# Redesigning a nanobody against pyridoxamine 5'-phosphate oxidase

The target is pyridoxamine 5'-phosphate oxidase from Carnobacteriaceae: MNLIETYNGILNENNYLALATSVEGEANVRVVNYYENPAVPGILYIRTKNDKQKVVEFTANPVVAFATIIKSKYEYIRVQNAVIERCMEPLSEEIKLAFTKREPNFSEKNEGTVFFAIHFQSVSVTINPTSPALTVKF

The starting binder is a 117-residue nanobody: QVQLVESGGGLVQAGGSLRLSCAASGITVSTSTMAWYRQDPGKQRALVARILRLDLTRYDDSVKGRFTISRDNAKNTVHLQMNSLKPEDTAVYYCNAENQALFSEYWGQGTQVTVSS

The two are predicted to dock like this:
Amino acid sequence: MNLIETYNGILNENNYLALATSVEGEANVRVVNYYENPAVPGILYIRTKNDKQKVVEFTANPVVAFATIIKSKYEYIRVQNAVIERCMEPLSEEIKLAFTKREPNFSEKNEGTVFFAIHFQSVSVTINPTSPALTVKF
Amino acid sequence: QVQLVESGGGLVQAGGSLRLSCAASGITVSTSTMAWYRQDPGKQRALVARILRLDLTRYDDSVKGRFTISRDNAKNTVHLQMNSLKPEDTAVYYCNAENQALFSEYWGQGTQVTVSS
Repeated sequence: MNLIETYNGILNENNYLALATSVEGEANVRVVNYYENPAVPGILYIRTKNDKQKVVEFTANPVVAFATIIKSKYEYIRVQNAVIERCMEPLSEEIKLAFTKREPNFSEKNEGTVFFAIHFQSVSVTINPTSPALTVKF
Repeated sequence: QVQLVESGGGLVQAGGSLRLSCAASGITVSTSTMAWYRQDPGKQRALVARILRLDLTRYDDSVKGRFTISRDNAKNTVHLQMNSLKPEDTAVYYCNAENQALFSEYWGQGTQVTVSS
């Protein structure tokens, strides 16, 4: 089994992840769309409106965790201790490619929209409920 | 208020090593994203290495395996260990700090690295 191919397959099959935050011991979670540039492993991108709550939480504590939403039977990715950062604007070509991969008409010119990069160096891959999770490192 | 002071640059022969240091004041290295950029004449500054919270690091492909970014939180200092230097590594190197809470970015004055063949 090629773990990198399995990881990429799960990411390509999914559009959403559950993104967990924690501020002063209080946990929160929401589902977000994610985007990736396969040439830049270990980063997922999201965008959001200038939403006070989630943007405030990212700023207060950028250490986050996430899991992809299960689409295939029992397969998902989970990441602990990821770091989220606001992307500088104008977006680099590398970041734009992540969005245009899924949205060919993507334009970063949307009032009130901010962009974040979620950085991680390893992921936990679950293939079925009875086997231990496998680690992919980047 | 925020001050980043680079040191450790200089002239070195190819195959040699240098250790760049960035002493920070007015910003906390342990909770900031710190980076080293390089600038070639007539070009935009290009990322060399970044260190994020939890010591997550990212490197430009041209320096992977040769350069190491690290930080000393007690001294509020960031380092770039540059090994196996090549003439292509010749550039001005800048320390960079990002404050995510203020959406602000700070730069040092730069330190020249010159690698002779």

The nanobody's CDR2 loop lies over the target's Val83 and His119, while all three binding loops approach the target's Glu85. These residues sit on strands, with the target's Pro41, Pro62 and Gln121 in nearby loops. Numbering runs sequentially along each chain, without an antibody scheme.

The structures and binding effects here are all computed, not observed. Each mutant is compared with the reference, meaning the best design so far, and every replacement is in the binder.

## Arg53 to Leu and Leu54 to Glu

Arg53 to Leu with Leu54 to Glu, both in CDR2: good idea or bad idea for binding? Bad idea; predicted binding drops sharply.

In the reference, Arg53 rests against the target's Pro62 and Val83, and Leu54 against its Val63, Asn81 and Val83. The mutant cannot be placed reliably, so its contacts are unknown. A carboxylate may be costly on this largely nonpolar patch, but either replacement could be responsible.

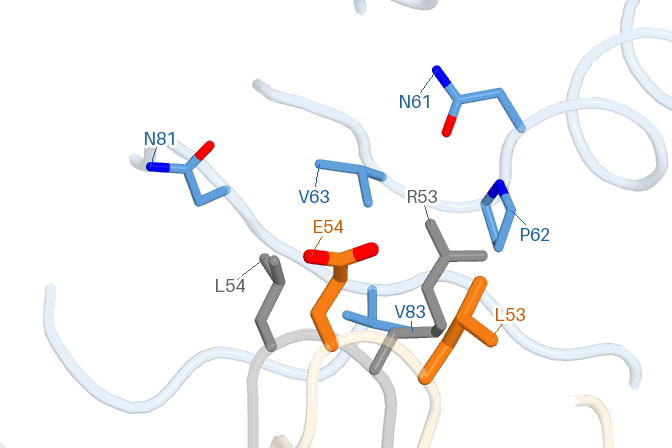
Arg53 to Leu and Leu54 to Glu, with old side chains gray, new ones orange, and target residues including Pro62, Val63 and Val83 blue. Here and below, any dashes link polar atoms that lie close in one sampled model; a bond that most other predictions lack is treated as absent in the text.

## Asn99 to Asp

Is the nanobody a worse binder after Asn99 to Asp in CDR3? No, it is predicted to bind better, and it becomes the reference.

Neither side chain keeps a lasting contact with the target. Elsewhere, the binder's Arg53 and Leu54 lose touch with the target's Val83, and Leu54 also leaves its Asn81. The contacts do not explain the gain.

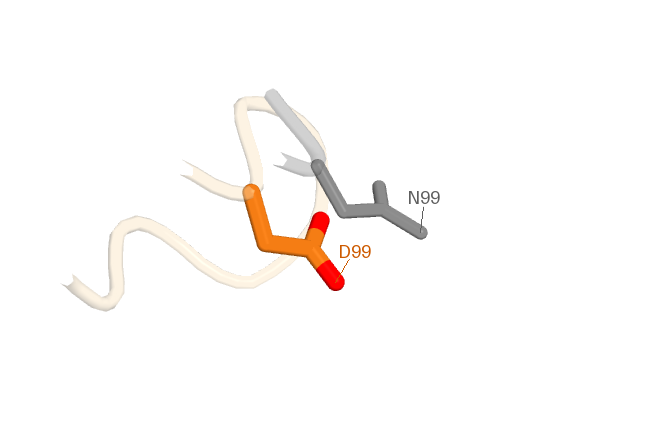
Asn99 to Asp, with no target residue near enough to draw.

## Arg58 to Leu and Glu105 to Tyr

Would Arg58 to Leu in CDR2, with Glu105 to Tyr in CDR3, compromise the binder's hold? Yes, the modelled hold weakens, and both are dropped.

Arg58 hydrogen-bonds to the backbone of the target's Pro41 and leans on its Ile43, while Glu105 meets the target's Met88. Leucine's side chain cannot make that bond, but the mutant's position is too uncertain to show which change matters.

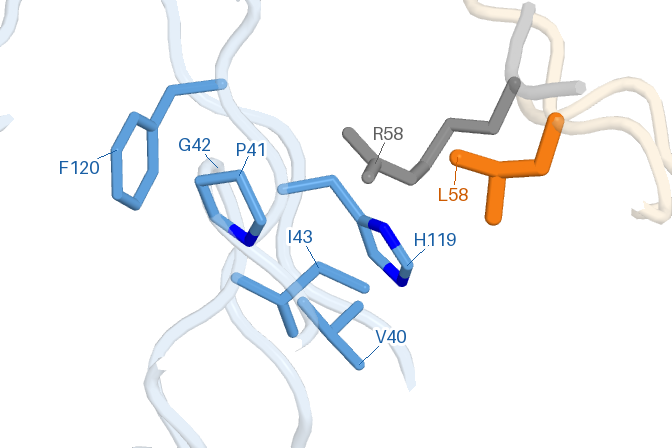
Arg58 to Leu near the target's Val40, Pro41 and Ile43.

## Phe103 to Trp

Is Phe103 to Trp in CDR3 a good idea or a bad one? Neither, really. Predicted binding holds steady, so phenylalanine stays.

Phenylalanine covers the target's Arg86, Cys87 and Met88. The larger ring keeps Arg86 and trades the others for the target's Val114, while the binder's Arg58 gains hydrogen bonds to the target backbone at Gly42 and Phe120. The gains and losses may cancel.

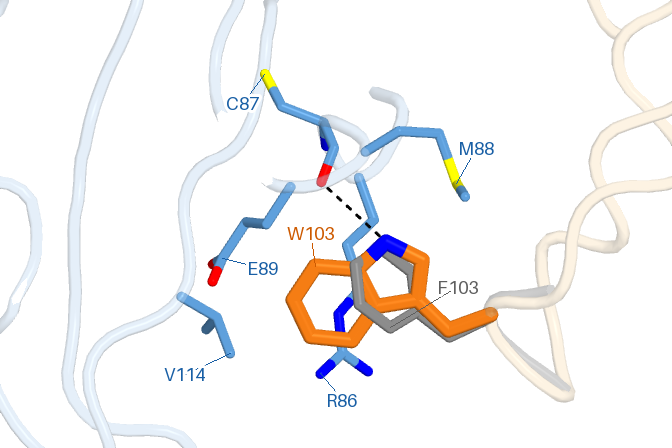
Phe103 to Trp beside the target's Arg86, Cys87, Met88 and Val114.

## Thr33 to Ser

Does Thr33 to Ser in CDR1 leave a worse binder than the reference? No, computed binding improves, and serine is carried forward.

Both hydroxyls hydrogen-bond to the target's Glu85, which now also accepts a bond from the backbone of the binder's Arg53. Removing threonine's methyl group may let the loops settle more comfortably around the carboxylate.

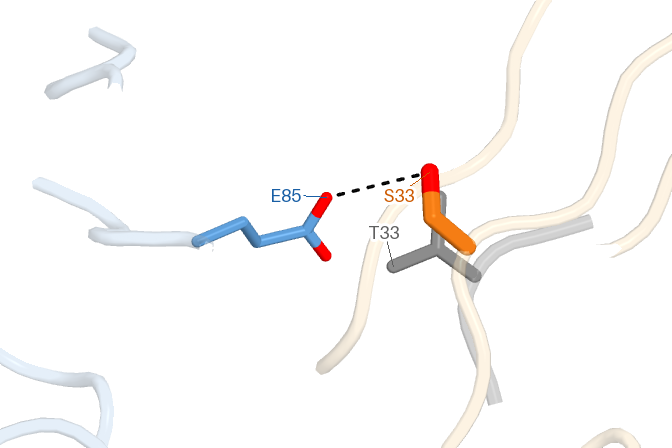
Thr33 to Ser beside the target's Glu85.

## Leu52 to Val and Ser104 to Ala

Would Leu52 to Val in CDR2, with Ser104 to Ala in CDR3, loosen the hold? Unlikely; it is expected to stay about the same, and the reference stands.

Although shorter, valine reaches the same target residues as leucine: Val83, Glu85 and His119. Position 104 only grazes the target's Met88 either way. The binder's Leu56 adds a contact with the target's Phe120, without evident benefit.

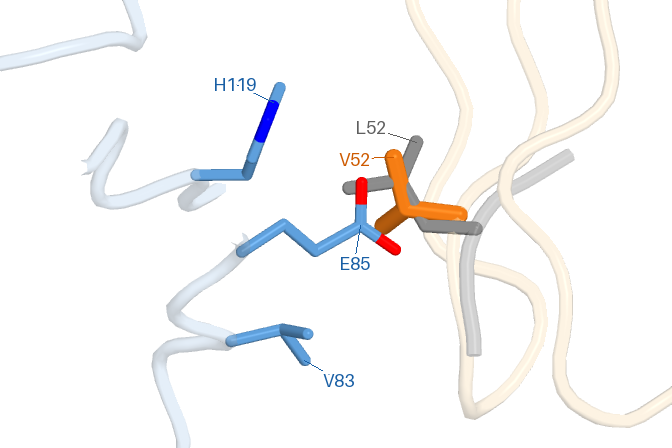
Leu52 to Val among the target's Val83, Glu85 and His119.

## Leu52 to Ile and Glu98 to Gln

What about Leu52 to Ile with Glu98 to Gln in CDR3: help or harm? Neither; predicted affinity is about level, and the pair is set aside.

Isoleucine preserves leucine's contacts. Glutamine still meets the target's Met88 and removes a negative charge near its Glu85, which ought to ease repulsion. Nearby binder residues gain some packing, but Arg53 loses its backbone bond to the target's Glu85, perhaps offsetting those benefits.

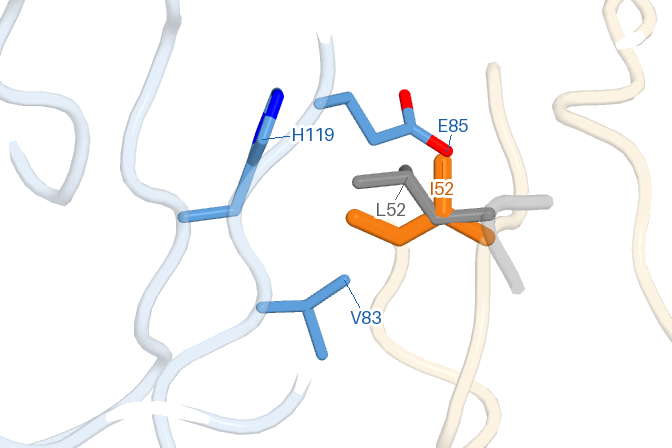
Leu52 to Ile among the target's Val83, Glu85 and His119.

## Leu52 to Val and Leu56 to Ile

Is the binder worse after Leu52 to Val and Leu56 to Ile, both in CDR2? No, it is predicted to bind better, and both enter the reference.

Val52 again keeps leucine's contacts. Position 56 stays on the target's Val83 and His119 while exchanging its Gln121 for Phe120. The binder's Arg53, Leu54 and Arg58 pick up the target's Val83, Asn81 and Val40 respectively, though Arg53 loses its backbone bond.

Side chains that branch close to the backbone may fit these strands more snugly. Valine brought no gain in its earlier pairing, which hints at Ile56 or the combination, but Ile56 is never tested alone.

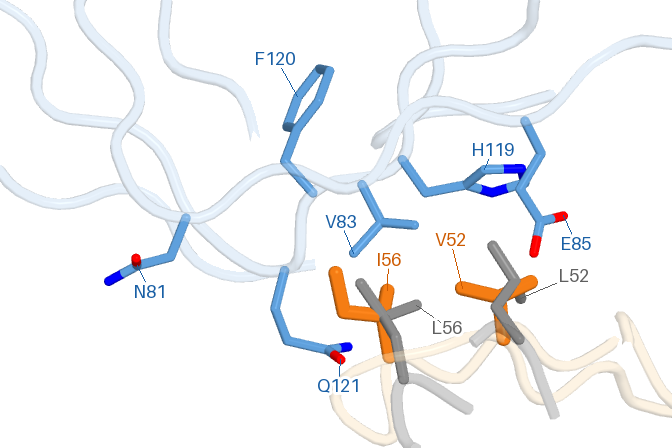
Leu52 to Val and Leu56 to Ile near the target's Val83, Glu85, His119 and Phe120.

## Arg58 to Leu

Would Arg58 to Leu on its own compromise the hold? Yes, the predicted loss is large, and arginine stays.

In the current reference, Arg58 lies against the target's Val40 and Ile43 and forms a salt bridge with its Glu94. Leucine retains only Val40. It may take up room here without supplying either the charge pairing or a good fit.

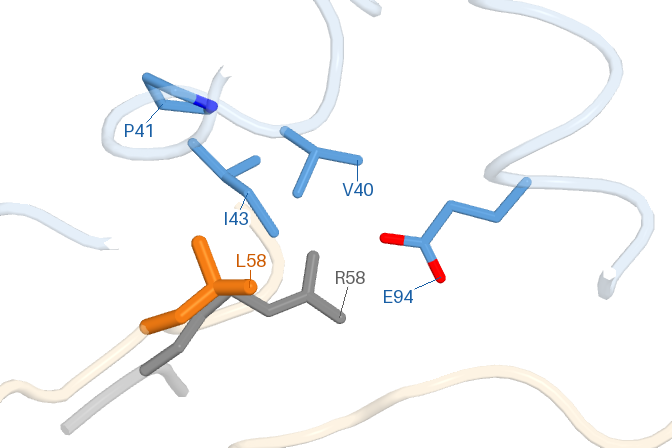
Arg58 to Leu near the target's Val40, Ile43 and Glu94.

## Arg58 to Ala and Ala101 to Lys

Arg58 to Ala with Ala101 to Lys in CDR3: good idea or bad? Good idea; predicted affinity rises greatly, and this mutant becomes the reference.

Alanine gives up the salt bridge and the target's Val40, keeping only its Ile43. The binder's framework steps in: Tyr37 hydrogen-bonds to the target's Glu94, and Leu47 settles against its Val40 and Glu94. Meanwhile, the binder's Leu54 leaves the target's Asn81.

A small residue at 58 may let the framework approach in a way leucine does not. Lys101 has no stable target contact, though its charge could suit this acidic surface. Neither replacement can take sole credit.

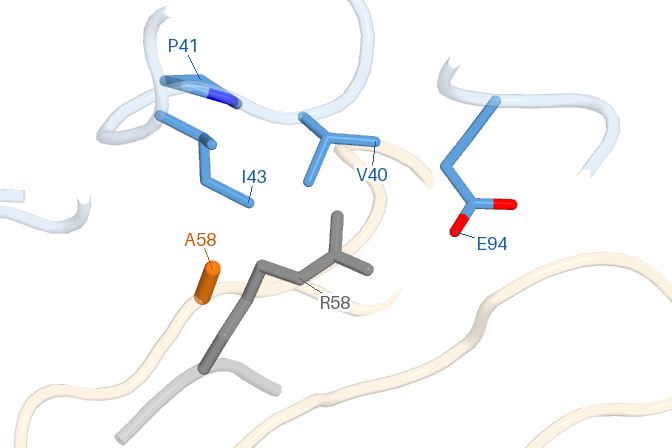
Arg58 to Ala near the target's Val40, Ile43 and Glu94.

## Ile56 to Tyr and Ser104 to Thr

Do Ile56 to Tyr and Ser104 to Thr make a worse binder than the reference? Yes, modelled binding is weaker, and neither is kept.

Ile56 now touches the target's Val83, His119, Phe120 and Gln121. Tyrosine keeps these and adds the target's Asn81, hydrogen-bonding to its backbone. Position 104 still only brushes the target's Met88.

The binder's Tyr37 also reaches the target's Ser92, but the binder's Thr57 loses a hydrogen bond to Gln121. The bulky ring at 56 may disturb its neighbor, although Thr104 could also contribute.

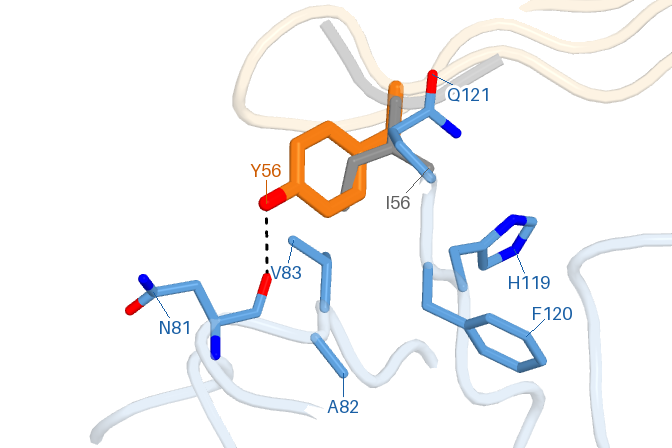
Ile56 to Tyr beside the target's Asn81, Val83, His119 and Gln121.

## Phe103 to Leu

Is Phe103 to Leu likely to weaken the hold? No, the computed hold is about the same, and the reference is unchanged.

Leucine keeps the target's Arg86 but loses its Cys87 and Met88, while the binder's Gln100 gains packing against Arg86. All three side chains tried at 103 reach Arg86, suggesting that the outer contacts are dispensable.

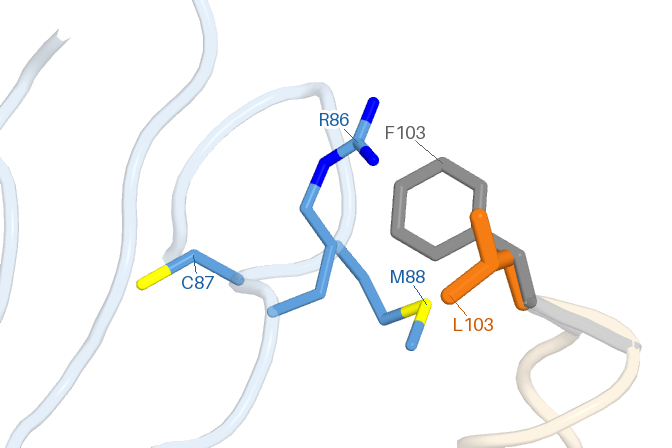
Phe103 to Leu beside the target's Arg86, Cys87 and Met88.

## Ser104 to Gln

Is Ser104 to Gln good or bad for binding? Neither; the prediction hardly moves, and serine remains.

Despite its longer reach, glutamine merely skims the target's Met88, as serine does. This position appears peripheral to the interface.

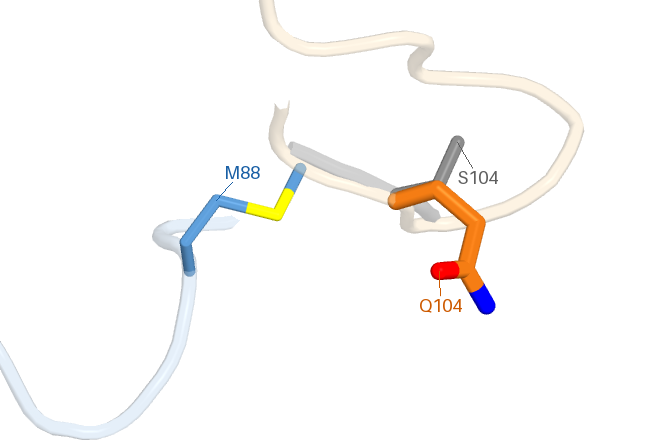
Ser104 to Gln near the target's Met88.

## Glu105 to Leu

Is the nanobody worse off after Glu105 to Leu? No, it is expected to bind about equally well, and glutamate stays.

Both side chains lie against the target's Met88, so that contact seems not to need a charge. Elsewhere, the binder's Tyr37 gains a hydrogen bond and packing with the target's Ser92. The binder's Glu98 is no longer close to the target's Glu85, and Phe103 loses the target's Cys87, with little net effect.

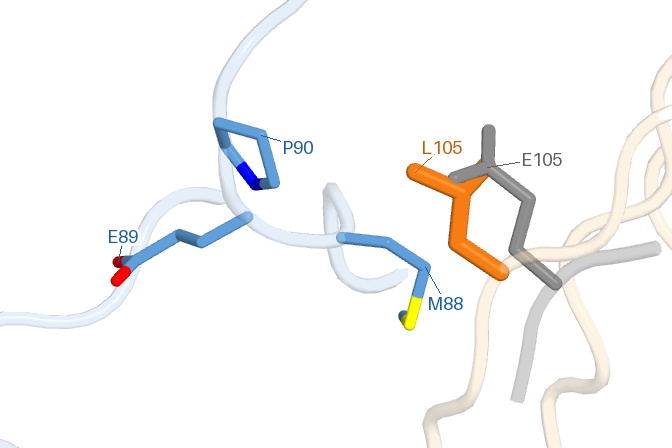
Glu105 to Leu near the target's Met88, Glu89 and Pro90.

## Arg50 to Gln

Would Arg50 to Gln in CDR2 compromise the hold? Yes, the predicted hold is far weaker, and arginine is retained.

Arg50 only brushes the target's His119, and glutamine just grazes its Ile43 and His119. The binder's Leu47 loses the target's Val40, but these changes hardly explain so large a drop. Arg50 forms a salt bridge with the target's Glu85 in the starting design, so its charge may still matter at a distance.

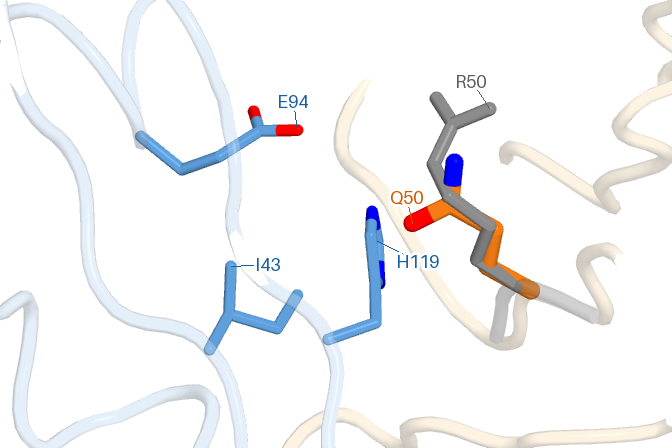
Arg50 to Gln near the target's Ile43, Glu94 and His119.

## The final design and what the target wants

The best design combines Thr33 to Ser, Leu52 to Val, Leu56 to Ile, Arg58 to Ala, Asn99 to Asp and Ala101 to Lys. It is predicted to bind far better than the start, with a confidently modelled interface.

Its sequence is: QVQLVESGGGLVQAGGSLRLSCAASGITVSTSSMAWYRQDPGKQRALVARIVRLDITAYDDSVKGRFTISRDNAKNTVHLQMNSLKPEDTAVYYCNAEDQKLFSEYWGQGTQVTVSS

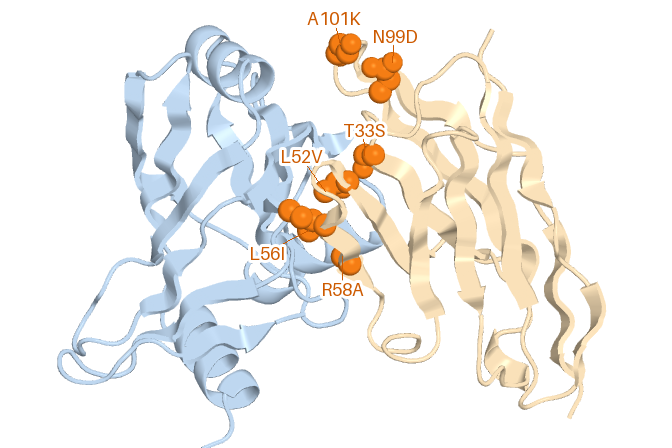
The final complex, with the target pale blue, the binder pale orange and the changed side chains as orange spheres.

The predictions favor compact, branched hydrophobic residues at binder positions 52 and 56 over the target's Val83 and His119, with the binder's Thr57 bonding to the target's Gln121. They favor a small hydroxyl at 33 for the target's Glu85, and arginine at 50. Alanine at 58, paired with lysine at 101, accompanies framework contacts from Tyr37 and Leu47 around the target's Val40 and Glu94. Aspartate is preferred at 99 for unclear reasons.

The binder's Gln100 and Phe103 engage the target around Arg86, though positions 103 to 105 tolerate some variety. The predictions argue against glutamine at 50, leucine at 58, leucine at 53 paired with glutamate at 54, and tyrosine at 56 paired with threonine at 104.